The target was a POTRA domain-containing protein from Planctomycetota.

Target sequence: MYENNLTQKISDAYGGIVLIKKVDSIKRIFPNKLNIKLVLRKPTAVVKSGRNAYLVDDDGILLPKEYYILPNEEYDSPYIQNNRPARLPLYGSEWNDKGVKAGIELIKFLRTNNVHNIFKILAVDVSNVCKKRTTGKSDIILWTENNTQIRWGCSPLCNEPNELSDEEKLQNLLSIAKSEGTNLKRMDYVDVRWKKPLGKRWAKADGINEIKEDR

Starting minibinder sequence: MKTFKRKFKYEALPGGEVEIEVEVEVDNLEVDIQLVMDKDDFNIMGKENARRLLEKIAERVMKEVNQ

Predicted complex (target, then binder):
Amino acid sequence: MYENNLTQKISDAYGGIVLIKKVDSIKRIFPNKLNIKLVLRKPTAVVKSGRNAYLVDDDGILLPKEYYILPNEEYDSPYIQNNRPARLPLYGSEWNDKGVKAGIELIKFLRTNNVHNIFKILAVDVSNVCKKRTTGKSDIILWTENNTQIRWGCSPLCNEPNELSDEEKLQNLLSIAKSEGTNLKRMDYVDVRWKKPLGKRWAKADGINEIKEDR
Amino acid sequence: MKTFKRKFKYEALPGGEVEIEVEVEVDNLEVDIQLVMDKDDFNIMGKENARRLLEKIAERVMKEVNQ
């Protein structure tokens, strides 16, 4: 150790590396050894906008992609679709976009309940979060691999009267799956926002089918 | 630039964690930089990228020590 403040200088240098969430410890071991333990930021989601893909962690911090195997077969999560995001921040800075933030929180809920695997959810579309829209349209749409819309509802930033909690919306989705199957392949969309879930099957030559209401 | 040595170690831990370590020696200073990450994080980073990251971190430490 040649400088009185070496430990502090090393700690400050790591503060400039965007992938480091924190320096867990720096220990001096006589005579001339340092032991440094680091905690990395954990990627939570890929955000797609047009042809671009971005990586964020639980805190909505934008991460550089160069240290990750992006974002296909190695990343077991739905992606966040956001066609109209707020301005991209610097790496290591929070992406201050309400859609991205809402998408991160919903992905955590889906993963905790294994919903994304059960229903084969490909994307969490947040493009309309906090945007003006026609009454009745959903802020957040989940897209399945069969191109079914799951109309999930308002973000926490858009108070919609009588809209259910995420837990209650999940119960609606499970109820629809009892009659339609979890892949929802016959459905054009399902709407889980309200006490009376609704849906529409893909149009056929013979017309539009109605889903049974969960009672 | 001063001479230094690097050793990269990889070890799977019980409980589904992976320990990745690089030892760096510059002059008479030994720096042991340690990462512990869960298996999911390791799977999306991979062994080579984790090594590259640790080498960048080690280079940053060497820069600060030499200033």

All structures and binding outcomes here were computed, and none was measured.

In the first trial, the binder's Lys56Glu variant was predicted to bind about as well as the starting design, which remained the baseline. Lys56, in helix 2, had only grazed target Tyr67, whereas glutamate accepted a hydrogen bond from it. Binder Asp41 also gained a salt bridge to target Lys42, but binder Met45 lost contact with that same tyrosine, so the changes may have cancelled.

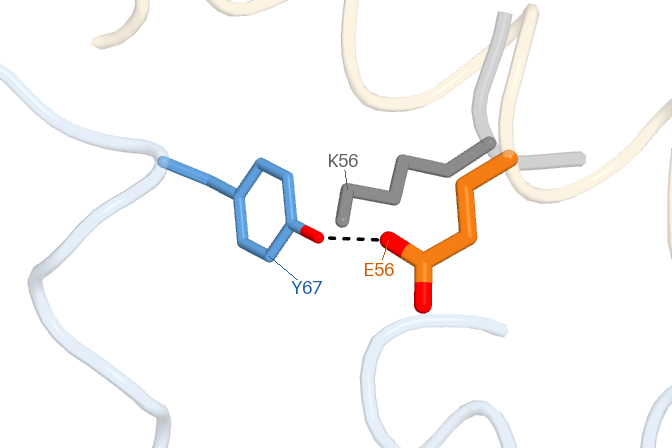
Lys56Glu beside target Tyr67, with the old side chain gray, the new one orange and target residues blue. Dashes in these pictures mark polar contacts in a single prediction; a bond that most other predictions lack is treated as absent in the text.

The next trial, Ile33Lys, read as a large loss in predicted affinity. Ile33, on binder strand 3, had rested against target Ile36 and Leu38, and the lysine variant could not be placed reliably. Burying a charge among those hydrophobic side chains was probably costly.

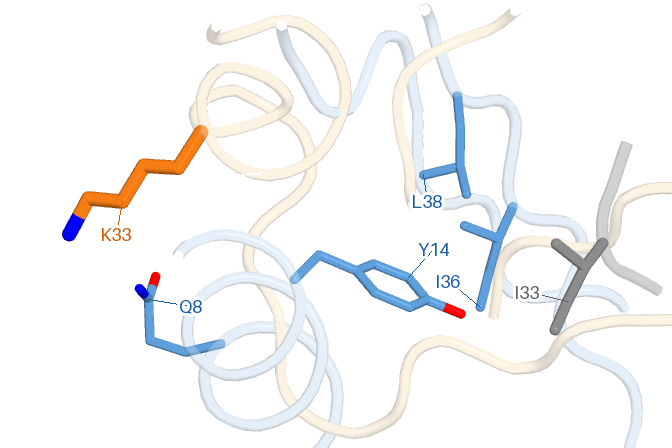
Ile33Lys laid onto the baseline pose, near target Tyr14, Ile36 and Leu38.

As far as predicted binding went, Val61Glu+Glu64Ala was detrimental. In helix 2, Val61 had contacted target Tyr14 and Glu64 had contacted target Ala13. The variant had no dependable pose. A charge in place of the nonpolar valine was a plausible cause, but neither mutation was tested alone.

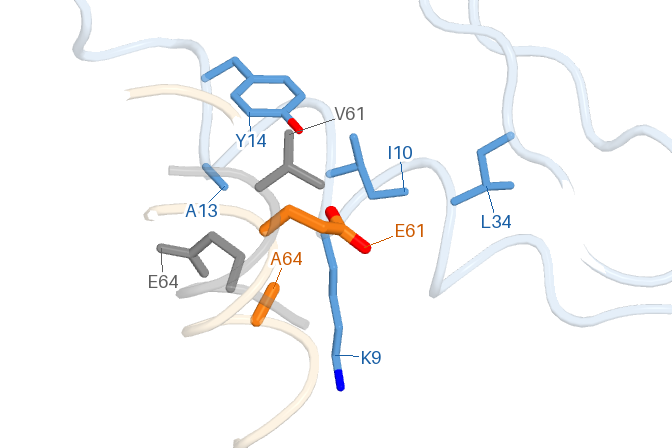
Val61Glu+Glu64Ala with target Lys9, Ile10, Ala13 and Tyr14.

Leu53Trp was unfavorable for modelled binding. Leu53, also in helix 2, had nestled among target Leu19, Leu40 and Tyr67. With tryptophan the binder's placement became uncertain, suggesting that this hydrophobic site had too little room for an indole ring.

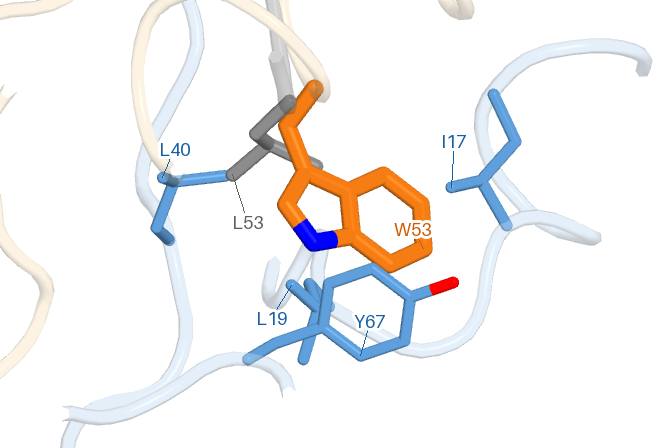
Leu53Trp among target Ile17, Leu19, Leu40 and Tyr67.

Predicted affinity following Ile33Val turned out higher, and this variant became the baseline. One carbon smaller, valine kept the contact with target Leu38 and gave up the one with Ile36. Elsewhere, binder Gln34 gained a hydrogen bond to target Asn35, binder Asp41 a salt bridge to target Lys42, and binder Val65 a contact with target Leu6. The smaller side chain may have let the binder settle more comfortably.

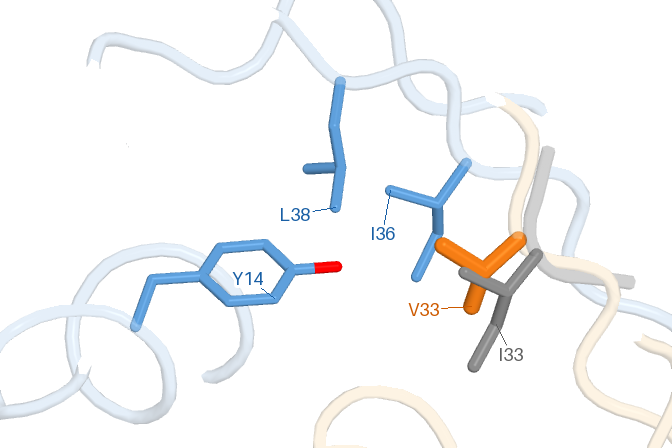
Ile33Val with target Tyr14, Ile36 and Leu38.

The Ile44Thr+Glu64Asp variant was predicted to bind worse than this new baseline. At position 44, in helix 1, threonine kept the backbone hydrogen bond to target Ile69 and the contact with Tyr75, but lost target Pro43 and Tyr68. The shorter Asp64 only brushed target Ala13, and binder Arg52 no longer lay against target Tyr67. Either mutation could have been responsible.

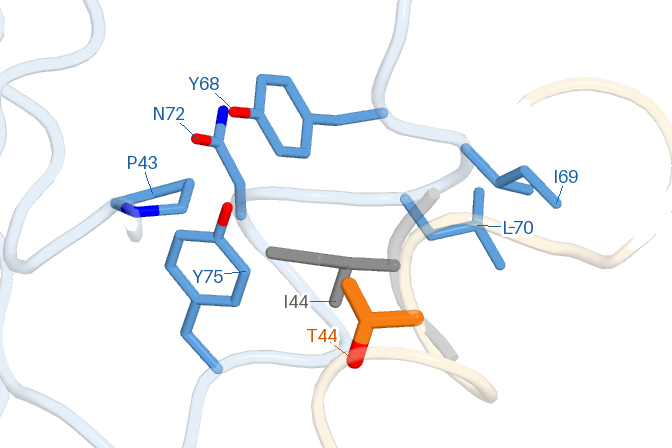
Ile44Thr with target Pro43, Tyr68, Ile69 and Tyr75.

The computed verdict on Met45Leu was a large loss in affinity. Met45, in helix 1, had lain against target Tyr67 and Tyr68, while the branched leucine met target Leu40 instead. Strand 3 also slipped by two residues, so that binder Asp32 paired with target Asn32 and binder Gln34 with target Leu34. Methionine's long, flexible chain probably suited the tyrosines better.

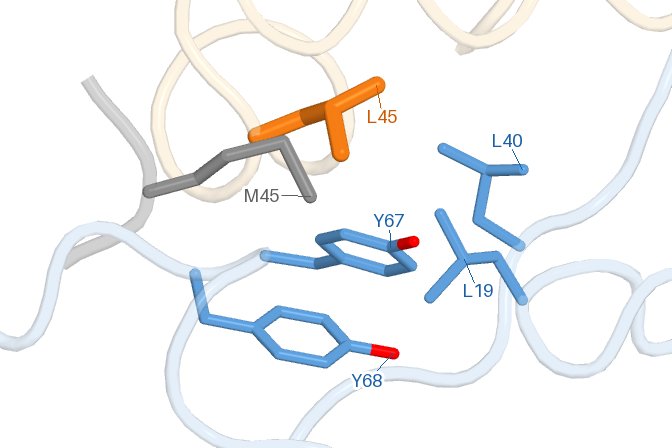
Met45Leu with target Leu19, Leu40, Tyr67 and Tyr68.

For predicted binding, Gln34Arg+Ile44Ala was detrimental. Arg34 preserved the strand's backbone pairing but lost glutamine's hydrogen bond to target Asn35 and contact with Lys37, and put a positive charge near target Lys33. Ala44, like threonine, failed to reach target Pro43 and Tyr68. Both repulsion and lost packing were plausible costs, and the trial could not separate them.

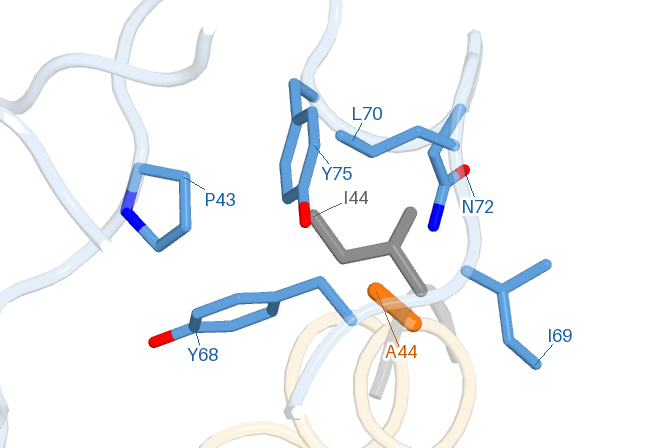
Ile44Ala with target Pro43, Tyr68, Ile69 and Tyr75.

Val33Met was strongly unfavorable for modelled binding. Valine had sat against target Leu38, whereas methionine yielded no trustworthy pose. Taken with lysine and isoleucine, this suggested that being hydrophobic was not enough at binder position 33: the side chain also had to be compact.

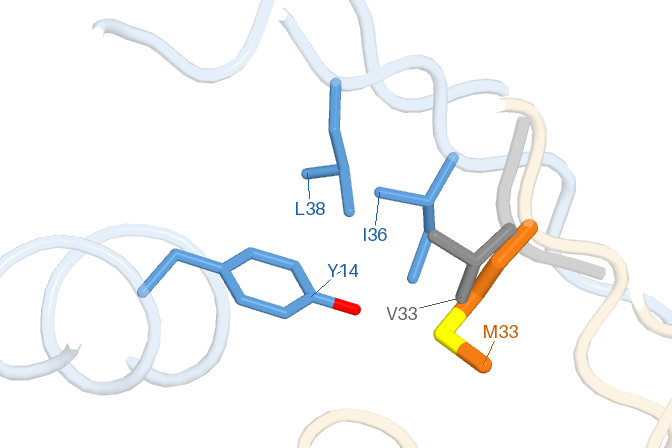
Val33Met with target Tyr14, Ile36 and Leu38.

Computed affinity after Glu23Trp+Lys56Glu came out higher, and both mutations joined the baseline. Glu23, on strand 2, had formed a salt bridge with target Lys33, but tryptophan found no lasting partner. Glu56, like the lysine before it, merely skimmed target Tyr67. Binder Leu29 gained a contact with target Asn32, while helix 2 lost contacts with target Tyr14 and Leu6. These changes did not explain the gain. Lys56Glu had been neutral on the starting design, but Glu23Trp was never tried alone.

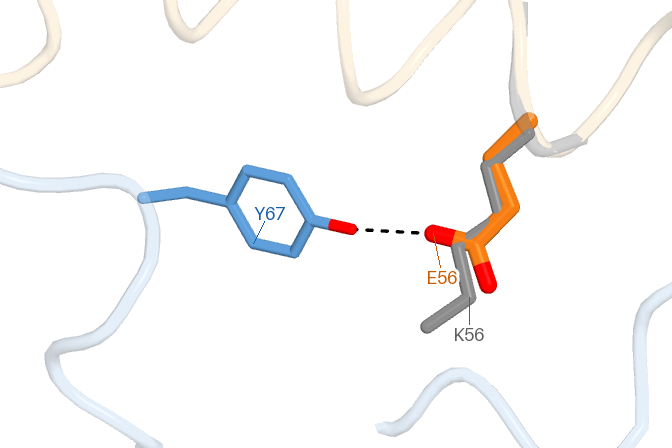
Lys56Glu beside target Tyr67.

The Ile57His variant was expected to bind worse than the updated baseline. Ile57, in helix 2, had touched target Ile17, Ile20 and Leu38. Histidine kept these neighbors and added target Tyr14, although binder Leu29 lost target Asn32. An extra contact need not help, and a polar ring was probably a poor match for this greasy patch.

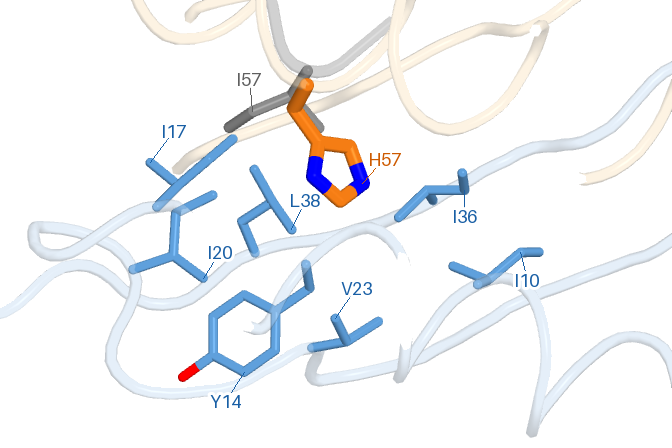
Ile57His among target Tyr14, Ile17, Ile20 and Leu38.

Arg60Lys read as no real difference in predicted affinity, so the baseline kept arginine. From helix 2, Arg60 had lain across target Ala13 and Ile17, while lysine, with the same charge, reached only Ala13. The lost contact apparently mattered little.

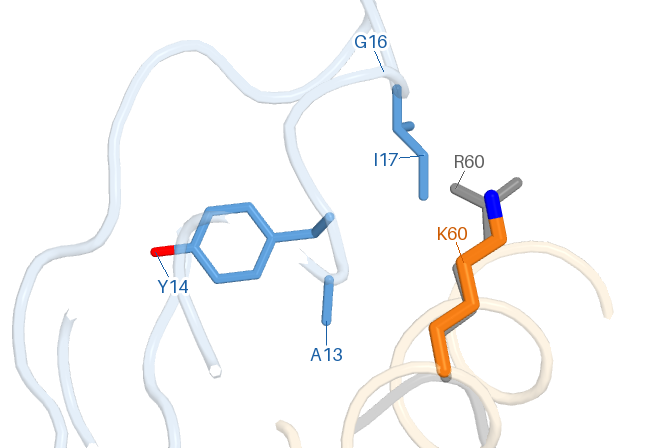
Arg60Lys with target Ala13, Tyr14, Gly16 and Ile17.

As far as modelled binding went, Met45Leu, retried on the current baseline, was detrimental. This time leucine held on to target Tyr67 and Tyr68, but binder Leu35 and Ile57 both lost contact with target Leu38. Both leucine trials thus disturbed distant contacts, hinting that methionine helped seat the binder as a whole.

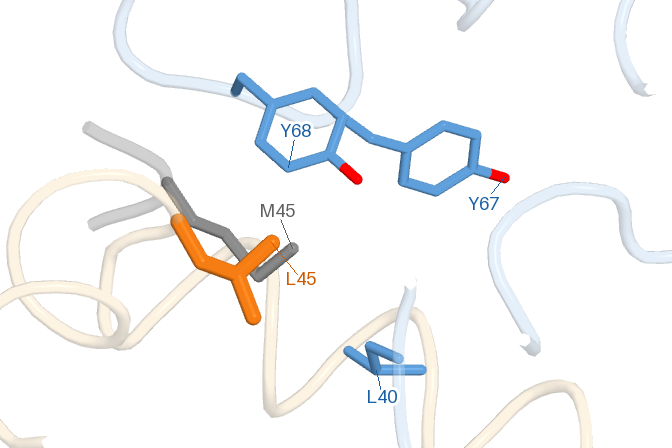
Met45Leu with target Leu40, Tyr67 and Tyr68.

Glu30Asp was unfavorable for predicted binding. On strand 3, the shorter aspartate retained the backbone hydrogen bonds to target Asn32 and Leu34 and the contact with Lys33. Binder Leu29 lost target Asn32, binder Asn28 gained a backbone hydrogen bond to it, and binder Met45 picked up target Leu40. These exchanges offered no clear explanation.

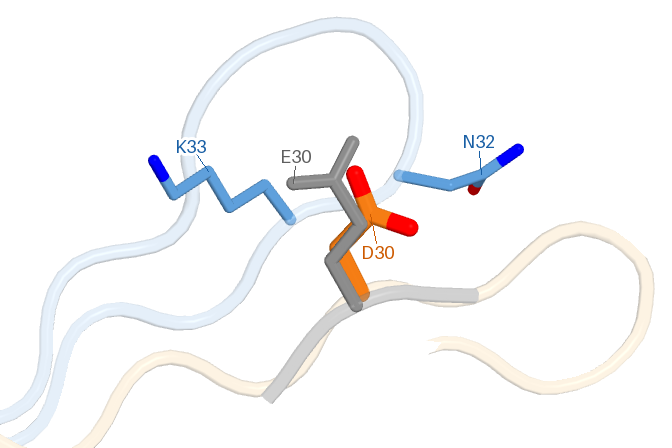
Glu30Asp beside target Asn32 and Lys33.

Predicted affinity following Asp40Glu turned out higher, and the mutation entered the baseline. Asp40, in helix 1, had made no consistent contact. Glutamate leaned on target Tyr75, hydrogen-bonded to the backbone of target Asp76 and formed a salt bridge with target Arg111. Binder Asn43 also came against target Glu74. One more methylene apparently brought the same charge within reach of new partners.

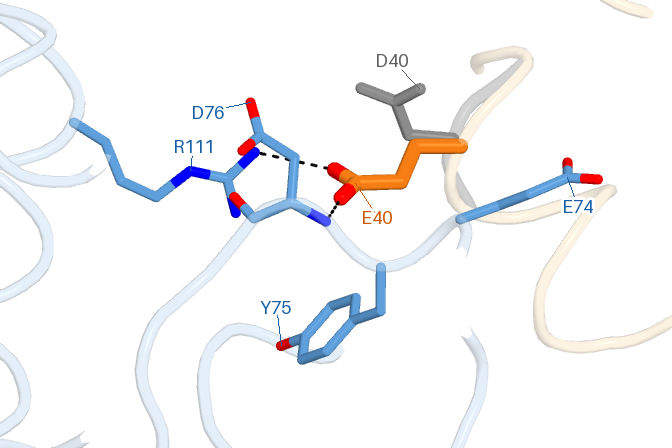
Asp40Glu with target Glu74, Tyr75, Asp76 and Arg111.

The Val31Tyr variant was predicted to bind far worse. Val31, on strand 3, had only lightly touched target Leu34 and Ile36. Tyrosine lay against target Asn32 instead, and the strand slid out of register: binder Glu30 lost its backbone pairing, and binder Asp32 paired with target Asn32. The ring was probably too bulky for the original alignment.

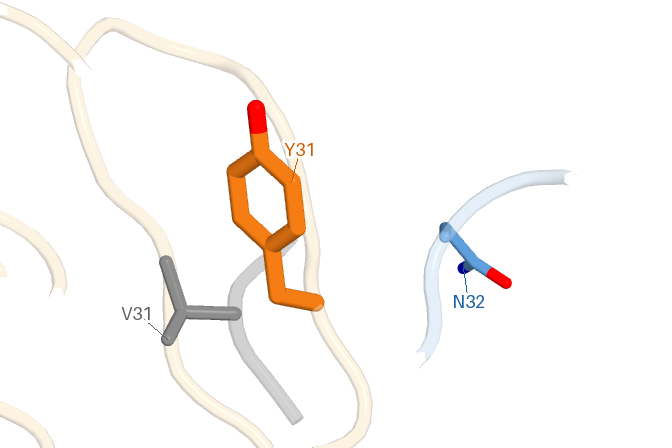
Val31Tyr near target Asn32, with the old binder laid onto the new pose.

The best design overall carried Glu23Trp+Ile33Val+Asp40Glu+Lys56Glu and was predicted to bind far better than the starting design.

Final sequence: MKTFKRKFKYEALPGGEVEIEVWVEVDNLEVDVQLVMDKEDFNIMGKENARRLLEEIAERVMKEVNQ

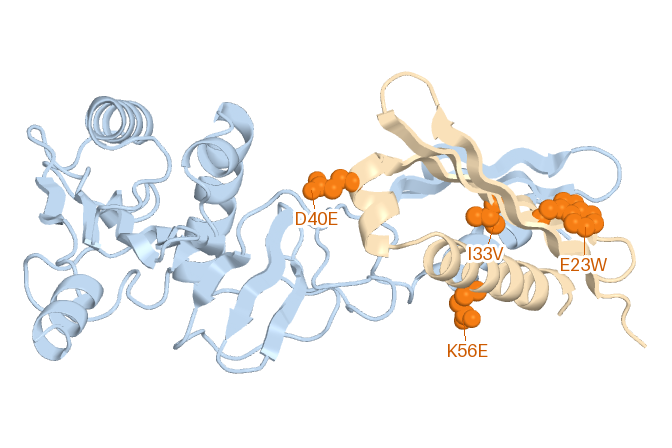
The final complex, with the target pale blue, the binder pale orange and side chains that differ from the start as orange spheres.

Taken together, the predictions favored a binder whose strand 3 paired its backbone, through Glu30, Asp32 and Gln34, with the target from Asn32 to Leu38. Compact valines suited binder positions 31 and 33, and glutamate outdid aspartate at 30. In helix 1, they favored Glu40 reaching target Arg111, with hydrophobic Ile44 and flexible Met45 against the target's tyrosines. In helix 2, aliphatic Leu53 and Ile57 covered the hydrophobic surface around target Leu38 and Leu40, while binder position 56 tolerated either charge and 60 accepted lysine.

The predictions argued against long or charged side chains at binder position 33, bulky rings at 31 and 53, histidine at 57 and leucine at 45. Less certainly, because these mutations came in pairs, they also disfavored smaller residues at 44 and 64, arginine at 34 and glutamate at 61.